# A helical minibinder on the ribosomal silencing factor RsfS

The starting design is a 68-residue, three-helix minibinder modelled against RsfS from Pseudomonadota. Helix 1 lies across a mostly hydrophobic surface, helix 2 covers one edge, and helix 3 meets the target's C-terminal tail. All structures and binding effects here come from computation, not measurement.

Target sequence: MPTNNFSEDGVSSSSEPQSTVSLSELILASLEDDKAEEIISIDLKGKTSIADSMIIASGRSTRQVAAIATNLATKIKHAGYAPPKIEGMEKADWVLIDAGDAIVHIFRPEVRSFYNLEKMWDMDISPDDFTPDKVLGS

Starting binder: PPFSAAEERHARRLAFTAKNLVRFFLENPGLDKEFVLEILRSFLDAVSGNEEASEFIKKLIKIVEEAQ

A model of the two together, with the target as the first chain:
């Protein structure tokens, strides 16, 4: 009898990429490996239901932004997560990577709105849902 | 099935991001209006299978287009 008992969990890759390490830790490691700058992690638990965390970083050029996003998506897939959904790769001025429990924003530094958005999410997270009147505070 | 849970959550994430972008735009009138609209239209295309998210983002686009 081979001992490759599909003990499900002994042979699974769950321990290597996504076993104990949160998705956000995997993302942060990938961003650091690709030399993303100004990496900020925001805990969204208790603030909104859209994700557990939001991670924001900068690349110094559109090419670096695109490369960071591509490498991150590859590492997430290799870790056994569902393929992330990526928006904005065509221009790579701002790329959003929806990795399920984490949302990642990679942008060029001159886009000041990314800084302000992260601060607003940290201060006043209204209930998520499609309520247009909350955009203006009314 | 028309939507997976992941697709529904993605649409919600894009709508959430769009809401915050428009809020920021309205507070920072020097922010490039066309940049904001370009992002919103891209999100609208990405959520086109989700009627609720699409309607919400269309309303955000209208708000930005009408902003002074």
């Amino acid at each position: 009898m081979p001992t490759n008992n599909f003990s499900e969990d002994g042979v699974s890759s769950s321990s290597e990429p996504q076993s104990t390490v949160s998705l956000s830790e995997l993302i942060l490691a990938s961003l650091e490996d690709d030399k993303a700058e100004e990496i900020i992690s925001i805990d969204l638990k208790g603030k909104t239901s859209i994700a557990d965390s939001m991670i924001i970083a900068s690349g110094r050029s559109t090419r670096q932004v695109a490369a960071i996003a591509t490498n991150l998506a590859t590492k997430i897939k290799h870790a056994g997560y569902a393929p992330p959904k990526i928006e904005g790769m065509e221009k790579a001025d701002w790329v959003l990577i929806d990795a399920g429990d984490a949302i990642v924003h990679i942008f060029r530094p001159e886009v000041r709105s990314f800084y302000n958005l992260e601060k607003m999410w940290d201060m006043d997270i209204s209930p998520d849902d499609f309520t247009p009147d909350k955009v203006l505070g009314s | 099935p028309p939507f997976s849970a992941a697709e529904e959550r993605h649409a919600r994430r894009l709508a959430f991001t769009a809401k915050n972008l428009v809020r920021f735009f309205l507070e920072n009138p020097g922010l490039d209006k066309e940049f904001v609209l370009e992002i919103l239209r891209s999100f609208l295309d990405a959520v086109s299978g989700n009627e609720e998210a699409s309607e919400f983002i269309k309303k955000l686009i209208k708000i930005v287009e009408e902003a002074q």

At one end, the binder's His10 and Arg13 engage the target's acidic Glu87 and Asp98. In the middle, its Leu14, Thr17, Leu21, Phe35 and Ile39 cover the target's Trp94 and Leu96. Changes are always in the binder, and each design builds on, and is compared with, the best design so far.

## The Tyr115 region and the target's tail

The first design makes F24Y and L31M. Phe24, in helix 1, rests against the target's Asn116 and Leu117, while the loop residue Leu31 only grazes Ser113. The modelled interface improves, and both changes are kept. Tyr24 hydrogen-bonds to the target's backbone at Tyr115 and Asn116 and reaches Lys119, Met120 and Met123, while Met31 settles on Tyr115. The added hydroxyl plausibly anchors the ring, though either change could contribute.

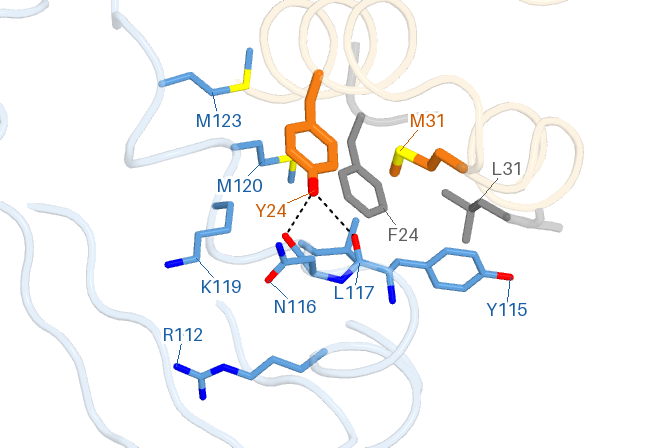
F24Y and L31M near the target's Tyr115, Asn116 and Met120, with old side chains gray, new ones orange and target residues blue. In every panel, a dashed line is a polar contact in that particular model; the description keeps to bonds found in a majority of the models.

Next come I39Q and F56E. Ile39, in helix 2, touches the target's Trp94, and Phe56, in helix 3, touches Phe130. The pair is predicted to be harmful. The binder shifts, and although Gln39 still meets Trp94, Glu56 merely brushes Pro132. A charge probably suits this nonpolar stretch of the tail poorly.

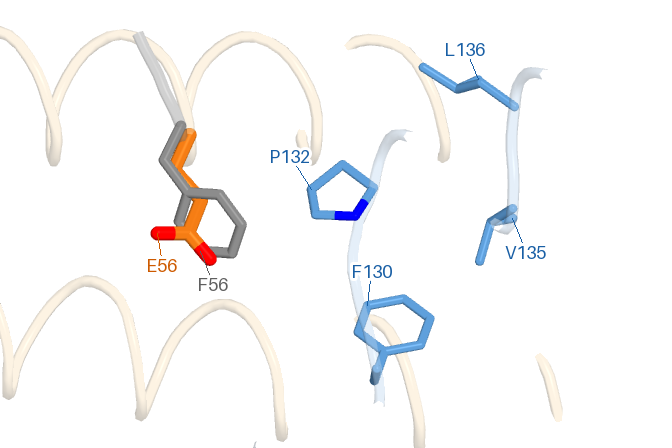
F56E beside the target's Phe130, Pro132 and Val135.

K19L and E52T alter Lys19, which skims the target's Ser126, Asp129 and Thr131, and Glu52, which has no lasting partner. The modelled interface deteriorates sharply. Leu19 reaches the target's Val135 and Leu136, and Thr52 stays free, but the binder's Arg23, Tyr24 and Phe35 each lose an interaction. These contacts don't readily explain so large a drop.

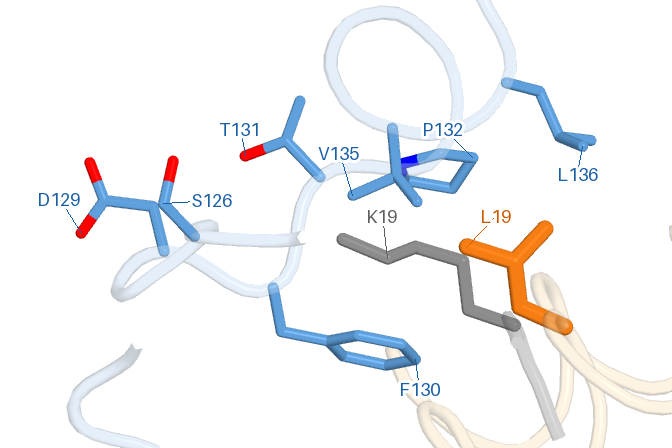
K19L near the target's Asp129, Val135 and Leu136.

## The Trp94 surface and its edges

T17F replaces a small residue lying against the target's Trp94, Leu96 and Trp121, and E38P replaces one salt-bridged to Lys91. Together they are predicted to be very harmful. Phe17 reaches Ile103 and His105 but leaves Trp94, while Pro38 loses the bridge. The ring may be too bulky, and proline, lacking a backbone NH, may distort helix 2.

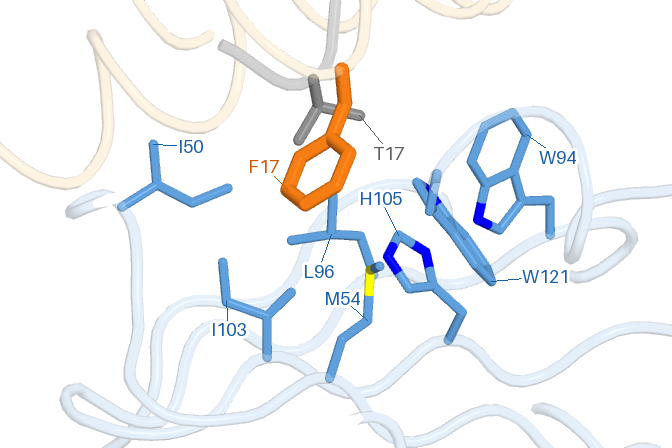
T17F among the target's Trp94, Leu96, His105 and Trp121.

Y24F removes the hydroxyl that bonds to the target's backbone, and A53S changes a helix 3 residue with no consistent contact. Here the modelled interface deteriorates. Phe24 still touches the target's Tyr115, Asn116 and Met120 but makes no hydrogen bonds, and Ser53 finds no partner. That points to the hydroxyl, although serine could also weaken the helix.

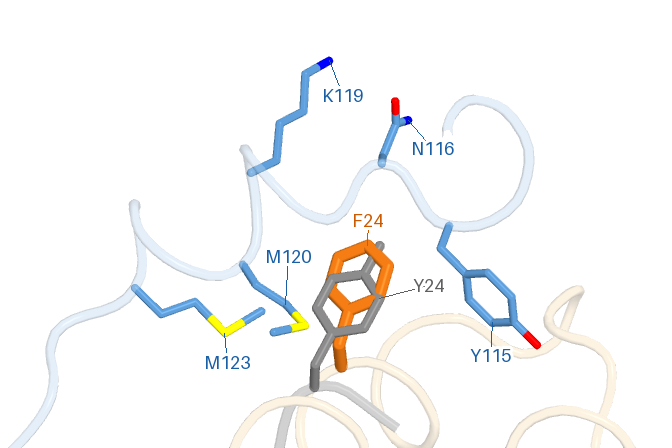
Y24F beside the target's Tyr115, Asn116 and Met120.

Another design combines I39P, at the contact with the target's Trp94, and A53P, away from the interface. The prediction is that this is harmful. Pro39 still touches Trp94 and Pro53 remains unengaged, but the binder's Tyr24 loses its bond to Tyr115. Prolines inside helices probably disturb the frame that positions other side chains.

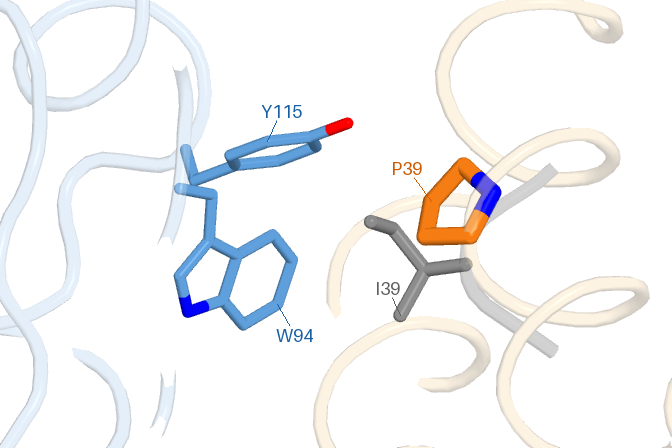
I39P near the target's Trp94 and Tyr115.

R12K and F56L change Arg12, now just glancing off the target's Ser49, and Phe56, which rests on Phe130. These are predicted to be harmless, but with no gain they are not kept. Both new side chains touch Phe130, and Leu56 adds Pro132. Position 56 seems to need nonpolar character more than an aromatic ring.

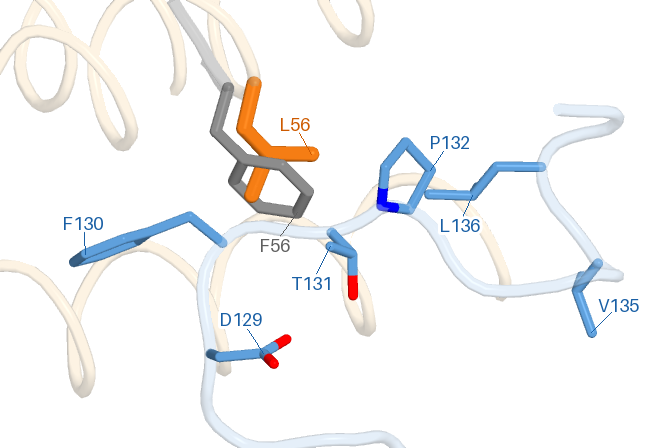
F56L beside the target's Phe130 and Pro132.

## Around the target's Asp98 and Glu87

R13E and E38M each alter a charged residue. Arg13 pairs with the target's Asp98, hydrogen-bonds to the backbone of Ile50 and Gly100, and lies against Ile103; Glu38 pairs with Lys91. The result is predicted to be severely harmful, and the binder has no reliable placement. Glu13 would face a like charge and could not donate those hydrogen bonds, making it the likelier cause.

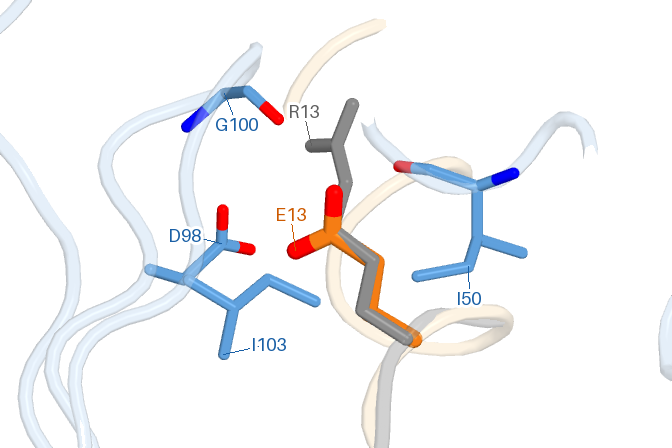
R13E, laid onto the earlier design's pose, near the target's Ile50, Asp98 and Gly100.

D32S changes a loop residue against the target's Tyr115, and F43Y a helix 2 residue only loosely touching Glu87 and Leu96. The pair is predicted to be helpful and joins the best design so far. Ser32 keeps the Tyr115 contact, and Tyr43 sits more firmly against Glu87. A polar ring tip may suit that acidic edge, and shedding a charge may help the loop, but their shares can't be separated.

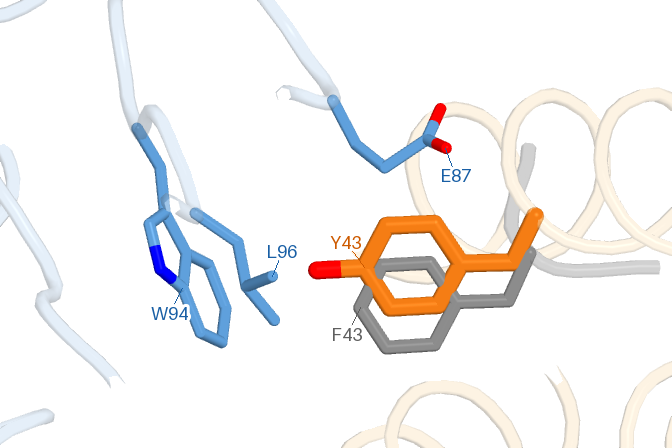
F43Y beside the target's Glu87, Trp94 and Leu96.

With R13K and T17I, the changes fall on the arginine paired with the target's Asp98 and the threonine over Trp94 and Leu96. The modelled interface holds level, and neither is adopted. Lys13 keeps the salt bridge and the bond to Gly100, while Ile17 adds His105 and Trp121 without leaving Trp94. Positive charge at 13 and a compact, branched residue at 17 appear sufficient.

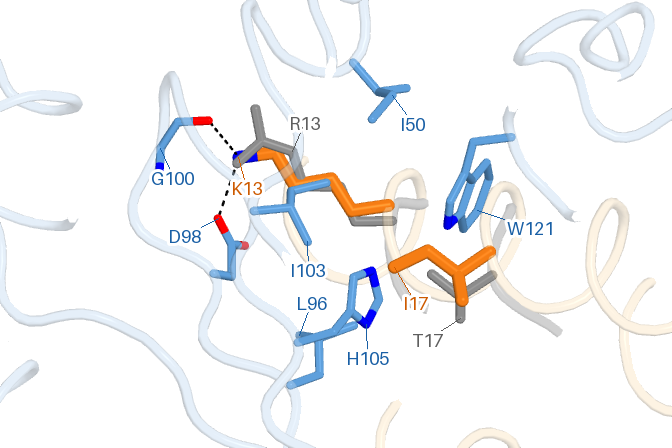
R13K and T17I near the target's Leu96, Asp98, His105 and Trp121.

## The middle of helix 1 and its neighbours

N20I replaces an asparagine lightly touching the target's Met120 and Trp121, and F35M a ring nestled among Trp94, Val111 and Leu117. The modelled interface deteriorates badly. Ile20 meets Met120 and Ile125, but Met35 moves to Phe114 and Tyr115, and the binder's Tyr24 loses its backbone bonds. Vacating the ring's pocket is a plausible cause, though Ile20 may share the blame.

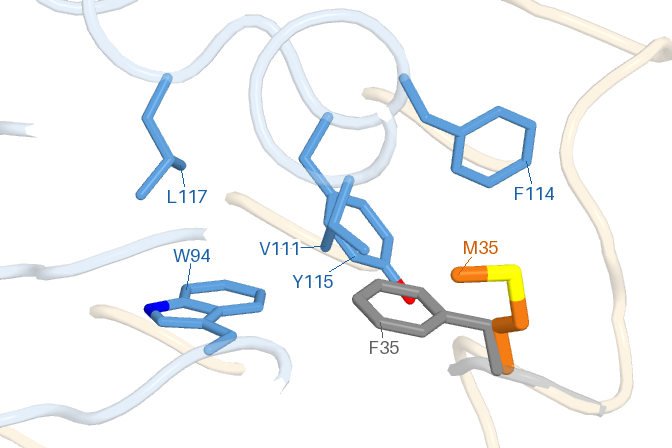
F35M among the target's Trp94, Val111, Tyr115 and Leu117.

K19R comes with I39Q. Lys19 hovers by the target's Asp129, Val135 and Leu136, and Ile39 leans on Trp94. This combination is predicted to be harmless and is not carried forward. Arg19 touches Val135, and Gln39 retains Trp94. Since glutamine is tolerated here, F56E probably drove the earlier loss involving I39Q.

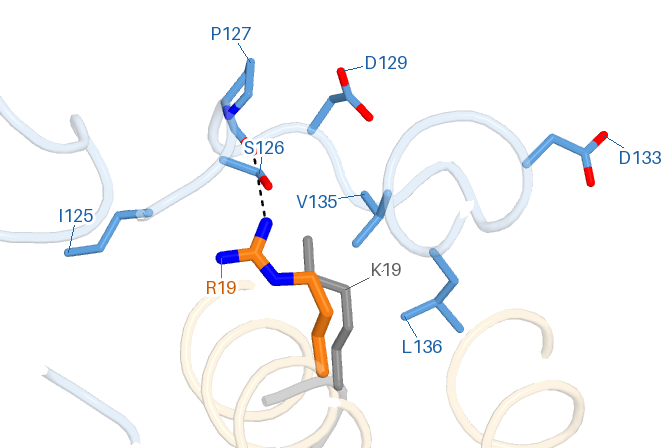
K19R near the target's Asp129, Val135 and Leu136.

R13K returns at the target's Asp98, now with R23K, where the arginine scarcely reaches Val135. The modelled interface is essentially unchanged, so the best design so far stands. Lys13 reproduces the arginine's interactions, and Lys23 touches Met123 and pairs with Asp124. That extra salt bridge may be too exposed to add much.

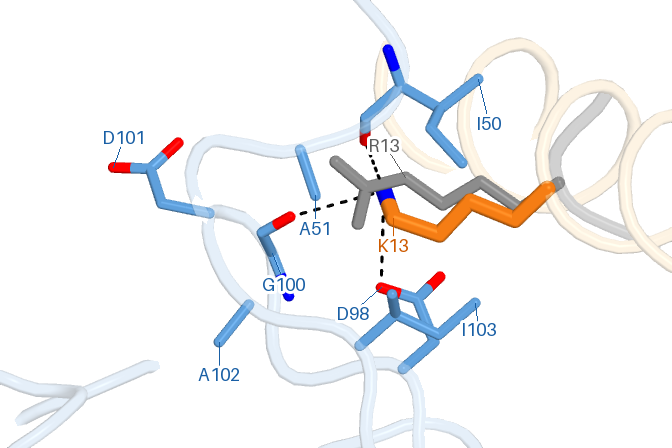
R13K beside the target's Ile50, Asp98 and Gly100.

F16L shrinks a residue lying on the target's Ile50 and Ile125, while A46M enlarges a helix 2 residue that just reaches Glu87. The changes are predicted to be highly harmful, leaving no dependable binding pose. Lost hydrophobic contact or crowding by methionine could be responsible.

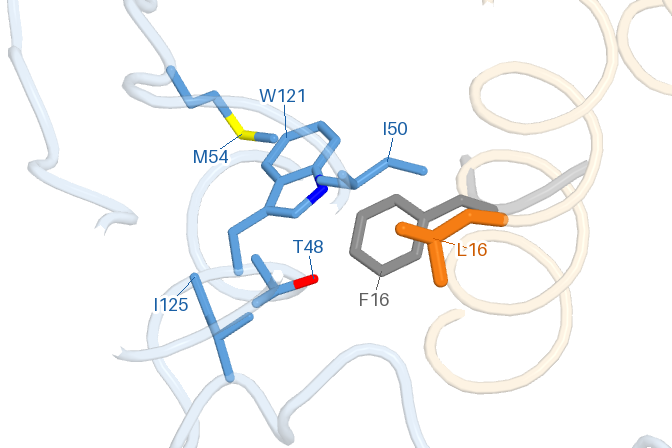
F16L, laid onto the earlier design's pose, near the target's Ile50, Trp121 and Ile125.

F16L appears again with E27R, taking the ring off the same isoleucines and replacing a glutamate on the fringe of the target's Met123. The modelled interface deteriorates, though less drastically. Leu16 keeps Ile50 but loses Ile125, and Arg27 has no stable partner. Leucine seems too short to span the patch, and the retained pose suggests that A46M added to the preceding loss.

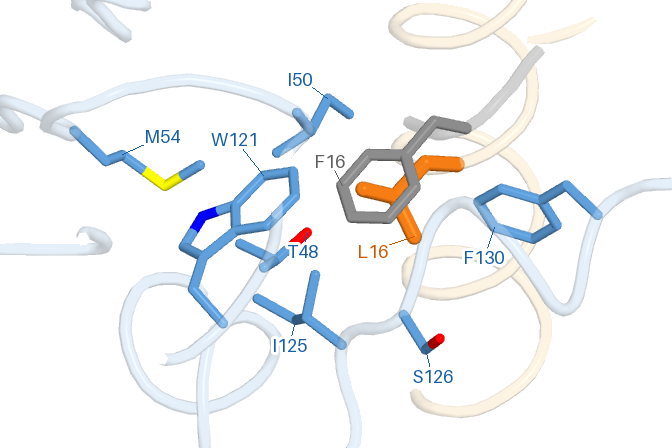
F16L among the target's Ile50, Trp121 and Ile125.

## The Met120 and Leu117 side of the site

Y24W and E38S replace the tyrosine bonded to the target's backbone at Tyr115 and Asn116, and the glutamate paired with Lys91. They are predicted to be harmless but are not retained. Trp24 keeps the bond to Tyr115, presumably through its ring NH, while Ser38 hardly reaches Lys91. The salt bridge looks dispensable, shifting suspicion in earlier designs toward R13E, T17F and the proline itself.

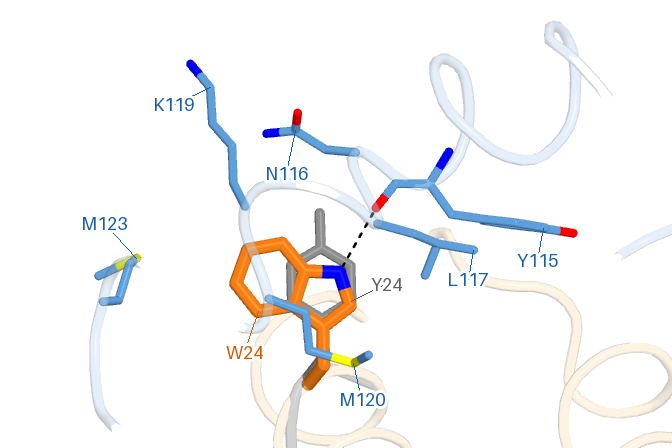
Y24W beside the target's Tyr115, Asn116 and Met120.

K19A and N20L alter neighbours with faint contacts: Lys19 near the target's Asp129 and Val135, and Asn20 near Met120 and Trp121. The modelled interface deteriorates greatly. Ala19 remains peripheral, Leu20 presses against Met120 and Trp121, and the binder's Tyr24 loses some contact with Tyr115. Every design making 19 or 20 nonpolar fares poorly, so polarity may matter, though the contacts don't show why.

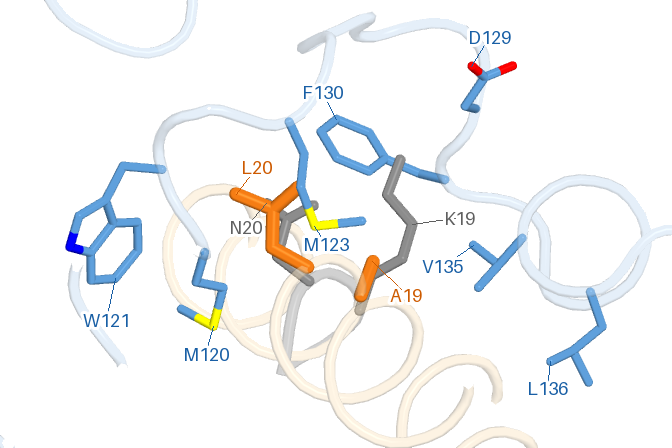
K19A and N20L near the target's Met120, Trp121 and Asp129.

F35W enlarges the ring among the target's Trp94, Val111 and Leu117, and A46M again lengthens the residue near Glu87. This pairing is predicted to be strongly harmful, with no trustworthy pose. Tryptophan may overfill the pocket, but both designs containing A46M lose their placement, so F35W cannot be judged alone.

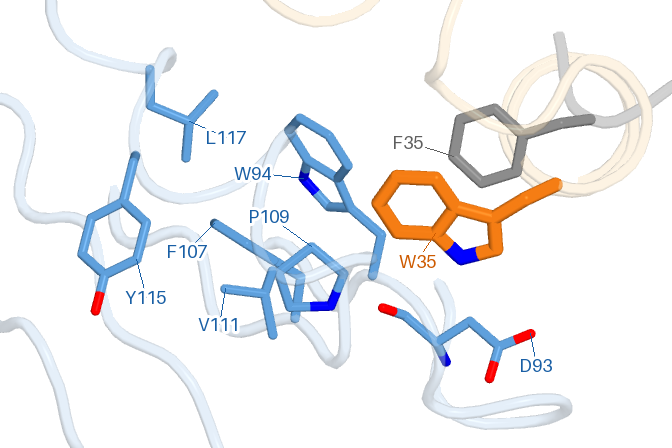
F35W among the target's Trp94, Val111 and Leu117.

## The interface as a whole

The best design overall carries F24Y, L31M, D32S and F43Y. It is predicted to be much better than the start, with a confidently modelled interface.

Final binder: PPFSAAEERHARRLAFTAKNLVRYFLENPGMSKEFVLEILRSYLDAVSGNEEASEFIKKLIKIVEEAQ

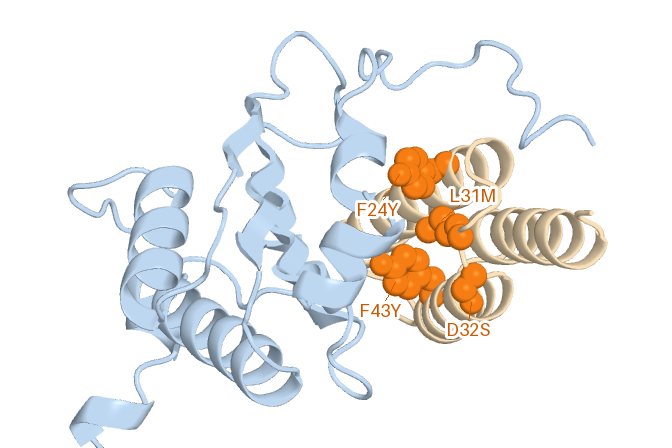
The final complex, with the target pale blue, the binder pale orange and side chains that differ from the start as orange spheres.

Because the changes come in pairs, preferences at single positions are inferences. The predictions favor arginine or lysine at binder position 13, facing the target's Asp98, and an aromatic hydrogen-bond donor, tyrosine or tryptophan, at 24, facing the backbone of Tyr115. Between these anchors they favor phenylalanine at 16 and 35 and a compact threonine or isoleucine at 17. His10, Leu14 and Leu21 also carry the interface but are never varied.

Around the edges, the favored design has Met31 and Ser32 against the target's Tyr115 and Tyr43 against Glu87. Binder position 19 does best with a positive charge, 20 with asparagine, 46 with alanine and 56 with a nonpolar residue, while 38 and 39 accept serine and glutamine respectively. The predictions argue against acids at 13 or 56, prolines within the helices, extra bulk at 17 or 46, and making 19 or 20 hydrophobic, even when that adds contacts.